One lysine stands out on this face of the halobacterial output domain-containing protein, the only positively charged side chain in a site dotted with acidic ones. It sits on a helix, with loops and a strand nearby, and a 93-residue minibinder meets this surface with four strands of its own.

The target sequence: MDQFCSIPANPEITESLSPIEFDGETDSFQATYDNTRDSTSLAIVSVVATALDRAPRSLTPLQSVIETDALDKLATESATGFGTCDNISFEYEGFTITVTSEDVIEANPIEGA

The starting binder: SHHGGEGYYEETAIEKIRHKGRTYFAVAIADLGADDDDDDAGYAPVRLFLFRQDKKNMLRMVGKDTPRVPKKDVSEIMLRYMLREFALYVLNQ

The lysine is the target's Lys73, with Asp69, Ala70, Leu74 and Glu77 on the same helix. The binder's first three strands lie against that helix, while its fourth pairs with the target's backbone at Ser89. Nothing here is measured: structures and binding effects alike are computational predictions. Each step edits the running best, initially the starting binder.

## Step 1: Two lysines

Which is predicted to bind more tightly, the running best or a variant with Lys16 to Arg and Lys55 to Ala? Neither; they look equivalent. On the first strand, Arg16 rests against the target's Thr84 just as the lysine does, and loop position 55 makes no lasting contact either way. The running best stays.

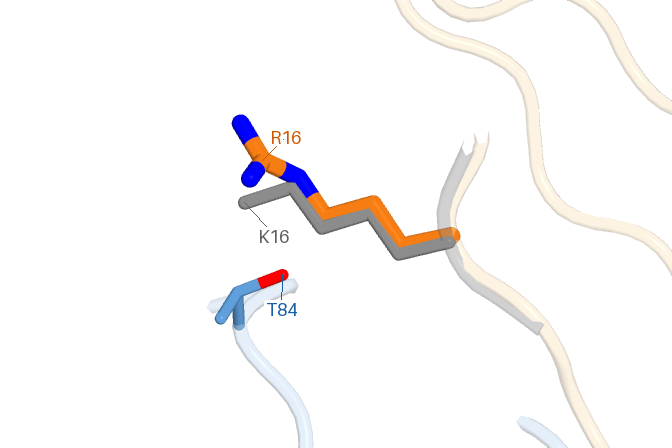
Lys16 to Arg beside the target's Thr84, with the old side chain gray, the new one orange and target residues blue. Only one of the repeated predictions is pictured each time, with dashes for its possible hydrogen bonds; the text goes by what most predictions agree on, which may be fewer bonds.

## Step 2: Aspartate at 51

Would Phe51 to Asp strengthen the binder's grip? No, the predicted grip is far weaker, and the edit is dropped. From the third strand, Phe51 covers the target's Ala70 and Leu74; with aspartate, the binder cannot be placed reliably. Trading a large ring for a charge probably costs too much against such a nonpolar patch.

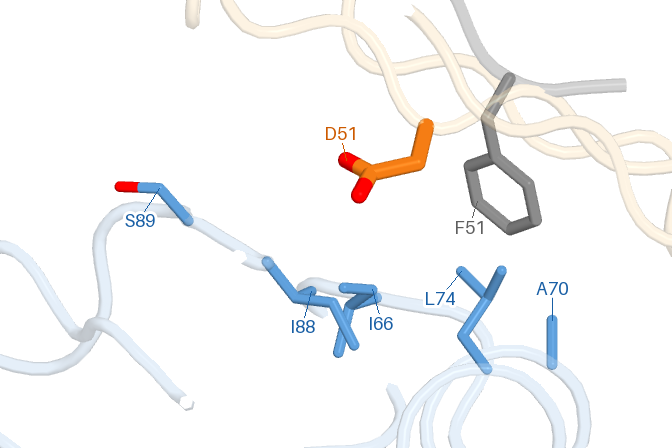
Phe51 to Asp, with the target's Ala70, Leu74 and Ile88.

## Step 3: Along the third strand

Is it true that with Arg47 to Asn and Phe49 to His, the binder no longer binds as well? True, it is predicted to bind far less well. Arg47 forms a salt bridge with the target's Asp69, which short, neutral asparagine gives up. His49 still touches the target's Glu67 and Ala70, but with a more polar ring than phenylalanine's. Either change could be costly, and neither is kept.

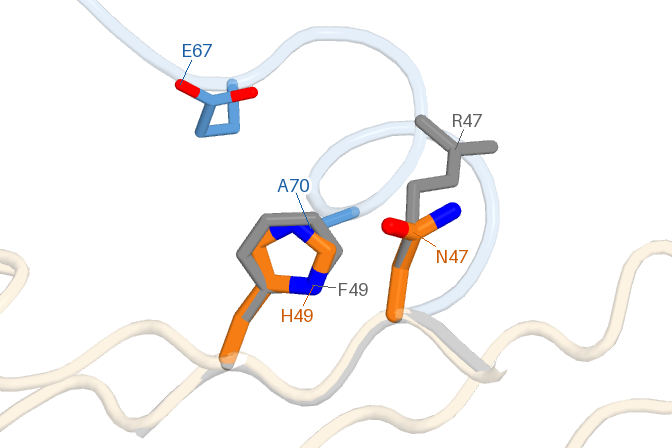
Arg47 to Asn and Phe49 to His near the target's Glu67 and Ala70, with the old binder laid onto the new pose.

## Step 4: Serine and methionine

Are Thr12 to Ser and Leu59 to Met likely to hurt the interaction? No, they are predicted to help, and the pair joins the running best. Ser12, on the first strand, keeps threonine's contact with the target's Lys73. Met59, on the fourth, keeps the backbone hydrogen bond to the target's Ser89 but loses leucine's contact with Ile88. These contacts do not explain the gain, and neither edit can be credited alone.

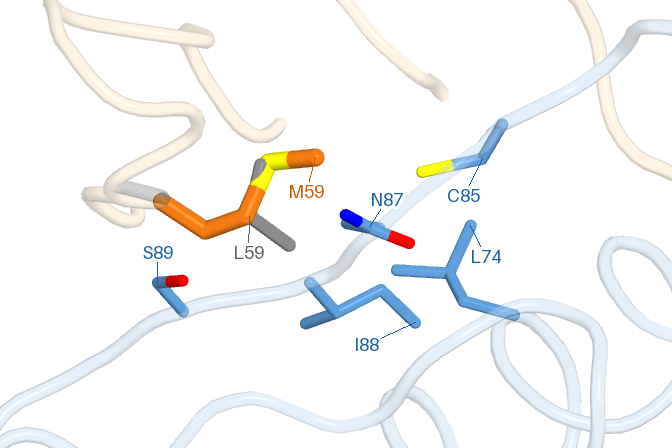
Leu59 to Met, with the target's Leu74, Ile88 and Ser89.

## Step 5: Positions 14 and 49

Set Ile14 to Met and Phe49 to Asn against the running best: which binds more tightly? The running best, by a wide predicted margin, so it stays. Met14 keeps the target's Leu74 and Glu77 but loses isoleucine's contact with Lys73. Asn49 still reaches the target's Glu67 and Ala70, and the binder's Phe51 picks up the target's Ile66. A small amide may be a poor substitute for the ring at 49, though the edits cannot be separated.

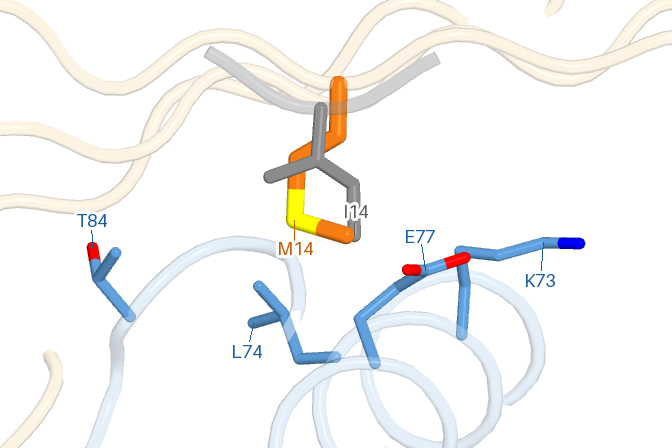
Ile14 to Met, with the target's Lys73, Leu74 and Glu77.

## Step 6: Leucine at 25

Would Phe25 to Leu strengthen the grip? Yes, predicted binding improves, and the edit is carried forward. On the second strand, phenylalanine touches the target's Leu74, Thr84 and Cys85, while leucine touches only Leu74. New contacts appear elsewhere, though: the binder's Lys16 forms a salt bridge with the target's Asp86, its Gln53 hydrogen-bonds to the backbone of Asn87, and its Met59 reaches Leu74. The smaller side chain may let its neighbors settle closer.

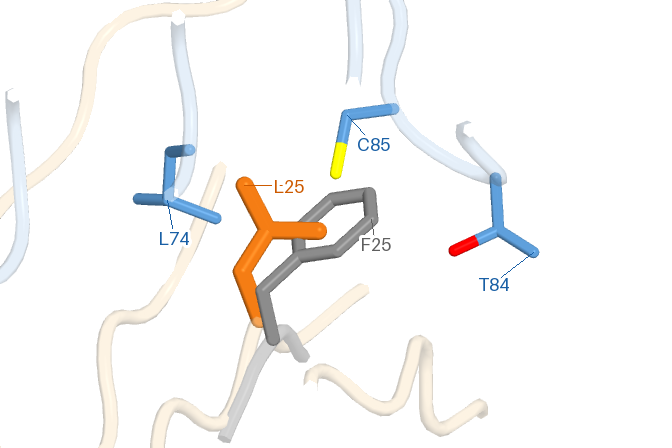
Phe25 to Leu, with the target's Leu74, Thr84 and Cys85.

## Step 7: Valine and methionine

True or false: Val27 to Met with Met58 to Ile leaves the binder worse off? True, predicted binding falls sharply, and both are discarded. Val27 sits on the second strand against the target's Ala70, Lys73 and Leu74, while Met58 lies along the target's Ser89, Phe90 and Glu91. The variant has no dependable bound position. A longer side chain may crowd the helix, or a branched one may fit the strand poorly.

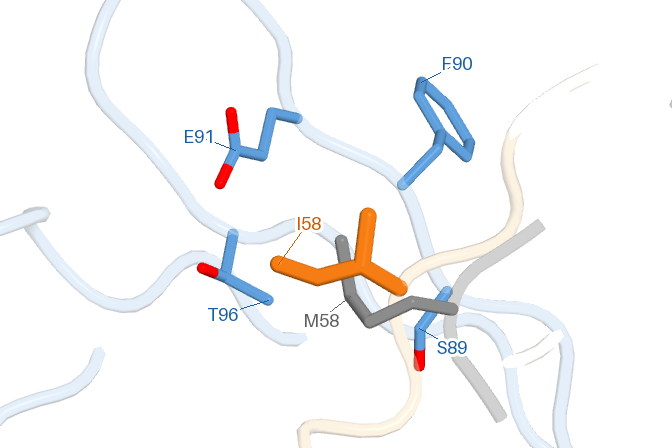
Met58 to Ile, with the target's Ser89, Phe90 and Glu91.

## Step 8: Lysine and asparagine

Should we expect Phe49 to Lys and Lys56 to Asn to hurt? Yes, badly, according to the prediction, which finds no convincing way to dock the variant. Lys56 only grazes the target's Ser89 from a loop, so suspicion falls on losing the Phe49 ring over the target's Glu67 and Ala70. Offering that glutamate a positive charge does not appear to compensate. The running best is unchanged.

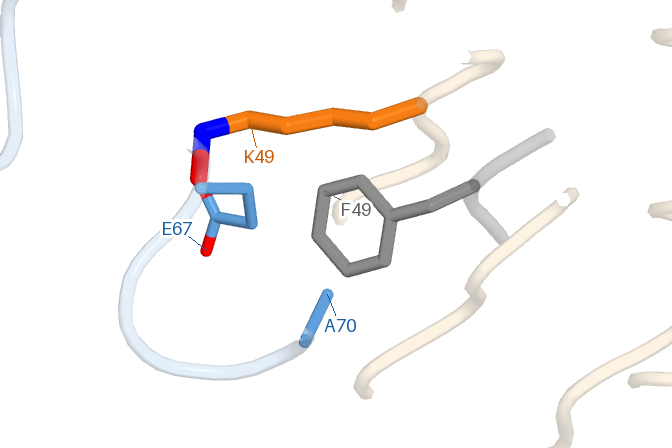
Phe49 to Lys, with the target's Glu67 and Ala70.

## Step 9: Positions 14 and 59

Which binds more tightly, the running best or a variant with Ile14 to Val and Met59 to Leu? The variant, by prediction, and it takes over. Val14 keeps the target's Lys73 and Glu77 while letting go of Leu74. Leu59, the original residue, also gives up the target's Leu74 but holds Ile88 and the backbone bond to Ser89. With contacts lost rather than gained, the improvement has no obvious explanation and belongs to the pair.

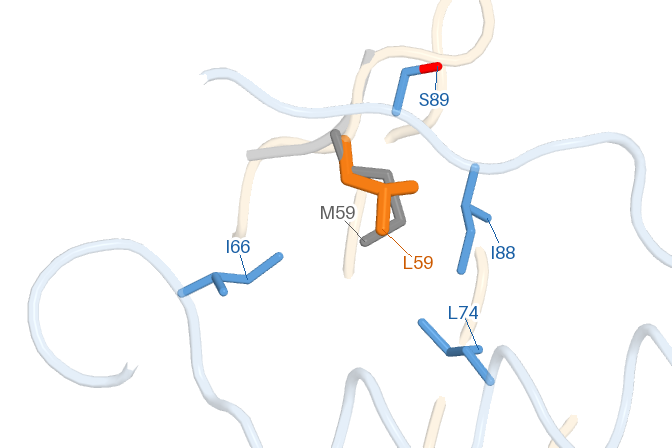
Met59 to Leu, with the target's Leu74, Ile88 and Ser89.

## Step 10: Histidine at 59

Would Leu59 to His tighten the grip? No, it is predicted to loosen it greatly, so leucine stays. Histidine keeps the contact with the target's Ile88 and the backbone pairing with Ser89, and even adds a hydrogen bond to that serine's backbone. Meanwhile, the binder's Gln53 loses its bond to the target's Asn87. A polar ring probably suits this greasy spot poorly, extra bond or not.

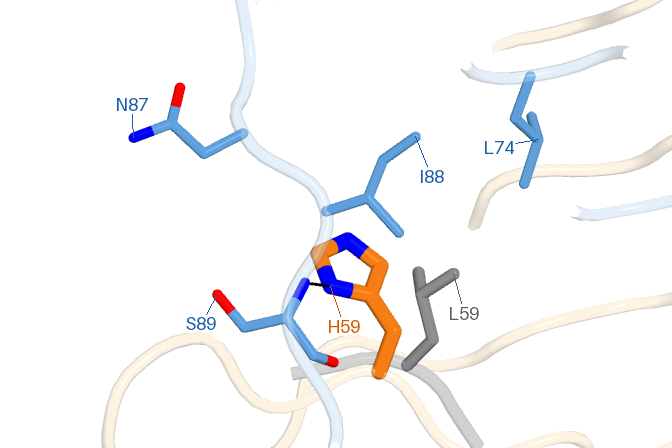
Leu59 to His, with the target's Asn87, Ile88 and Ser89.

## Step 11: Alanine at 29

Is it true that Ile29 to Ala weakens binding? True, and the predicted loss is large, so isoleucine stays. From the second strand, Ile29 spans the target's Asp69 and Lys73, whereas alanine reaches only Lys73. Even charged residues have carbon stems to pack against, and a methyl group is probably too small to cover both.

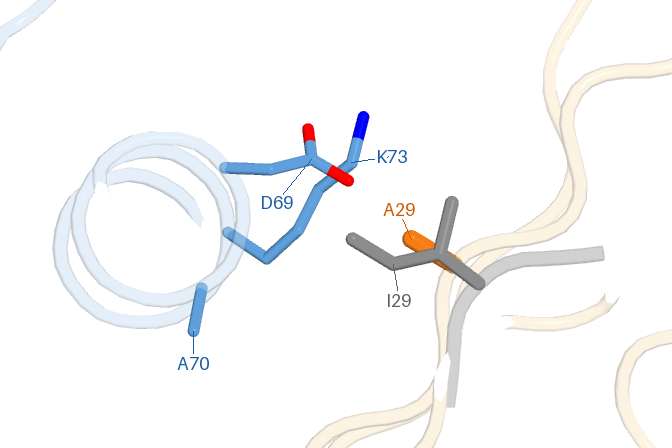
Ile29 to Ala, with the target's Asp69, Ala70 and Lys73.

## Step 12: Along the fourth strand

Are Asn57 to Glu and Leu59 to Trp likely to harm the interaction? Yes, the predicted damage is severe, and both are rejected. Asn57 and Leu59 touch the target's Asn87 and Ile88 respectively, and both bond to the backbone of its Ser89. The variant cannot be positioned with confidence. Tryptophan may be too bulky for this seam, or glutamate unwelcome near the target's Asp86.

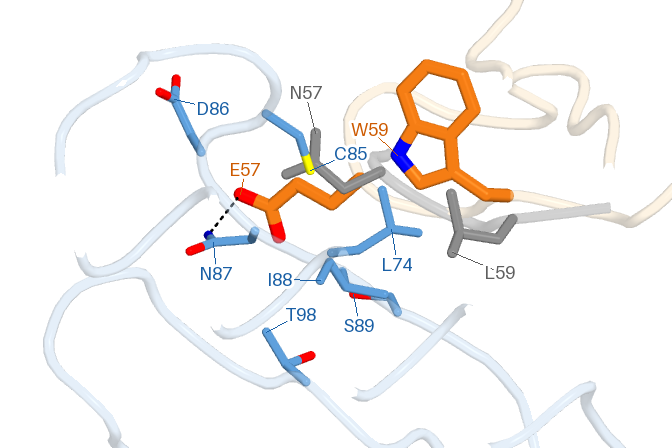
Asn57 to Glu and Leu59 to Trp, with the target's Asp86, Asn87, Ile88 and Ser89.

## Step 13: Proline and threonine

Between the running best and a variant with Phe51 to Pro and Gln53 to Thr, which holds tighter? The running best remains far ahead in the prediction. The edits remove the ring covering the target's Ala70 and Leu74 and the amide bonding to its Asn87, and no trustworthy complex emerges. Proline also lacks a backbone NH, so it may disturb the binder's own third strand.

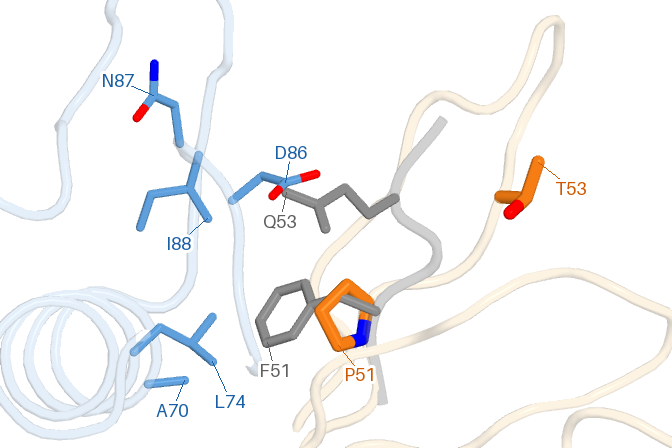
Phe51 to Pro and Gln53 to Thr near the target's Ala70, Leu74 and Asn87, with the variant laid onto the earlier design's pose.

## Step 14: Two histidines

Would Lys16 to His and Lys56 to His strengthen the grip? No, predicted binding stays roughly where it is, and the lysines remain. His16 takes over the contact with the target's Thr84, and His56 brushes the target's Ser89 as lightly as lysine does. Neither position seems to need a full positive charge.

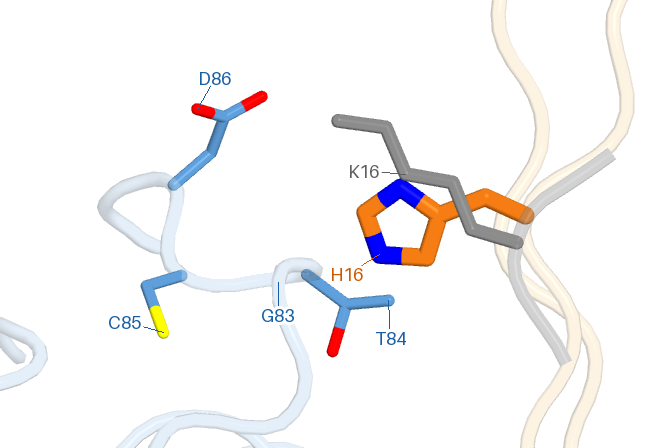
Lys16 to His, with the target's Thr84, Cys85 and Asp86.

## Step 15: Threonine and glutamate

True or false: with Ser12 to Thr and Asp37 to Glu, the binder binds less well? False; it is predicted to bind about as well, and the running best stands. Either residue at 12 leans on the target's Lys73, and loop position 37 has no stable contact before or after. This hints that serine matters little, although the background has changed since step 4.

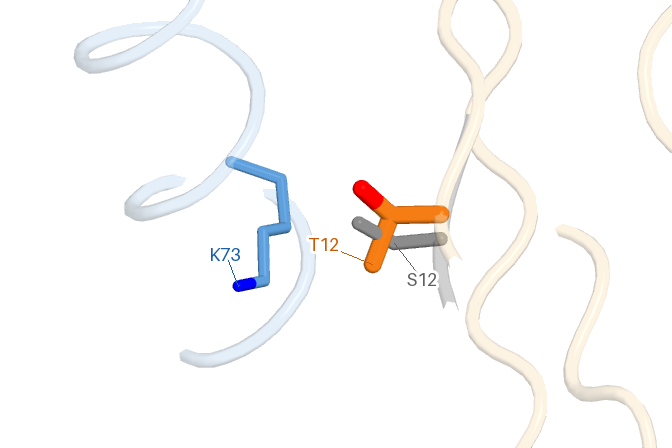
Ser12 to Thr beside the target's Lys73.

## Step 16: Leucine and alanine

Might Glu10 to Leu and Val27 to Ala hurt the interaction? Yes, heavily in the prediction, so neither is kept. Leu10, on the first strand, gives up glutamate's salt bridge with the target's Lys73. Ala27 keeps the target's Ala70 but loses Lys73 and Leu74. The binder's Ser12 gains a hydrogen bond to that lysine and its Val14 reaches Leu74, apparently too little to offset the lost charge pair and packing.

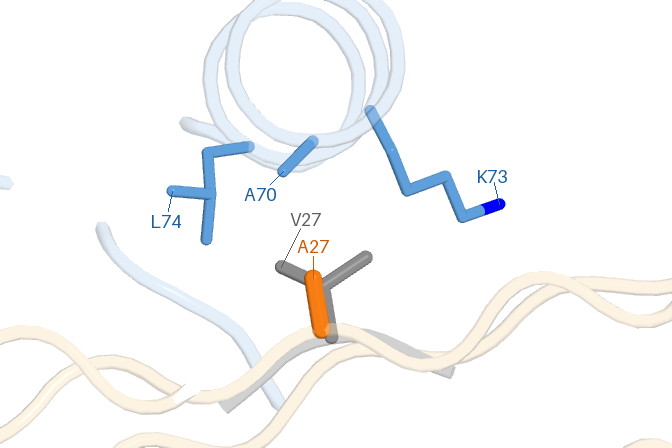
Val27 to Ala, with the target's Ala70, Lys73 and Leu74.

## Step 17: Methionine and glycine

Which binds better, the running best or a variant with Phe51 to Met and Leu59 to Gly? The running best stays, with a large predicted lead. Met51 preserves the contacts with the target's Ala70 and Leu74, but Gly59 loses Ile88 and Ser89 and only skims Ile66. The binder's Asn57 also lets go of the target's Asn87 and Ser89, and its Met58 loses Glu91. Flexible glycine may unzip the strand pairing, though methionine could share the blame.

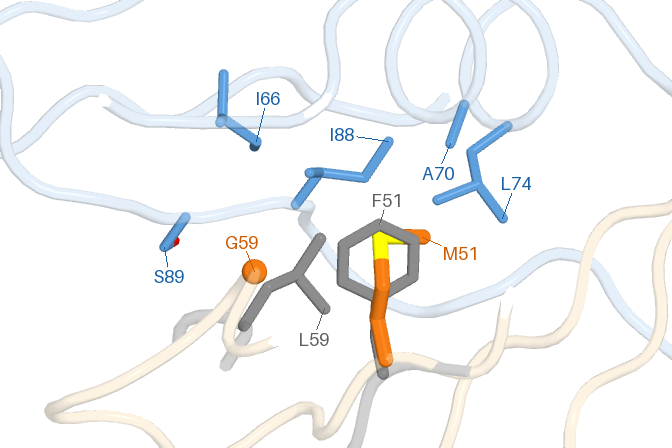
Phe51 to Met and Leu59 to Gly, with the target's Ala70, Leu74, Ile88 and Ser89.

## Step 18: Alanine at 49

Would Phe49 to Ala improve the grip? No, predicted binding is much weaker, and phenylalanine stays. Alanine keeps the target's Glu67 but loses Ala70. Farther off, the binder's Glu10 and Ile29 lose the target's Lys73, and its Gln53 loses Asn87. New contacts from the binder's Ser12 to Lys73 and its Phe51 to Ile66 do not rescue it. This lone edit suggests that the ring helps seat the whole sheet, consistent with steps 3, 5 and 8.

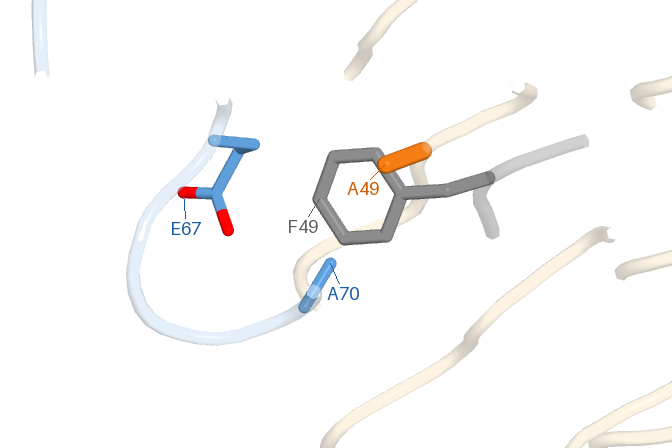
Phe49 to Ala, with the target's Glu67 and Ala70.

## Step 19: Threonine at 56

Is it true that Lys56 to Thr costs the binder some grip? False; predicted binding is about the same, and the running best is retained. Both side chains make only glancing contact with the target's Ser89, so there is probably little to gain or lose.

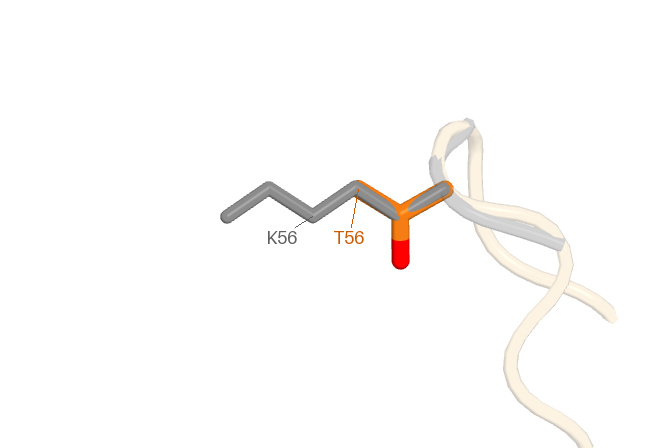
Lys56 to Thr, with no target residue close enough to be drawn.

## What this target wants

The best design overall comes from step 9: SHHGGEGYYEESAVEKIRHKGRTYLAVAIADLGADDDDDDAGYAPVRLFLFRQDKKNMLRMVGKDTPRVPKKDVSEIMLRYMLREFALYVLNQ

It differs from the start by Thr12 to Ser, Ile14 to Val and Phe25 to Leu. Its modelled interface is confident, and its predicted binding is far better than the start's.

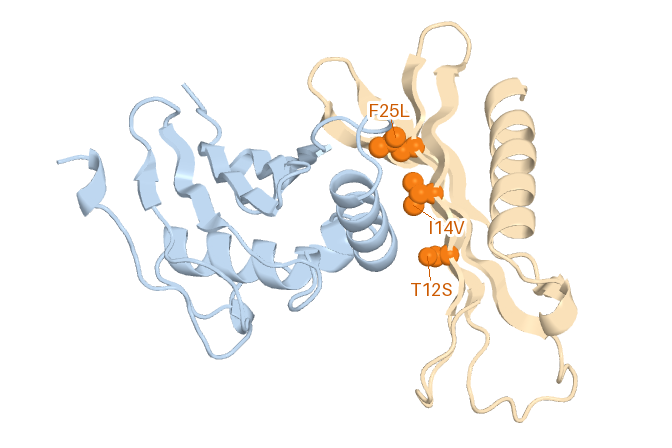
The final complex, with the target pale blue, the binder pale orange and side chains that differ from the start as orange spheres.

The predictions favor a hydrophobic face over the target's helix: phenylalanines at binder positions 49 and 51 around Ala70, isoleucine at 29 across Asp69 and Lys73, and leucine rather than phenylalanine at 25 against Leu74. Valines at 14 and 27 complete it, though neither is tested alone.

Beside the helix, they favor intact backbone pairing from the binder's Asn57 and Leu59 to the target's Ser89, with a medium-sized nonpolar side chain at 59. Around the rim, the binder's Glu10, Arg47 and Lys64 pair with the target's Lys73, Asp69 and Glu67, though no edit isolates these salt bridges. Binder positions 12, 16, 37, 55 and 56 appear tolerant of the swaps tried.

What the predictions disfavor is polarity or charge in the hydrophobic center, trimming its side chains to alanine, and probably proline or glycine in the contacting strands.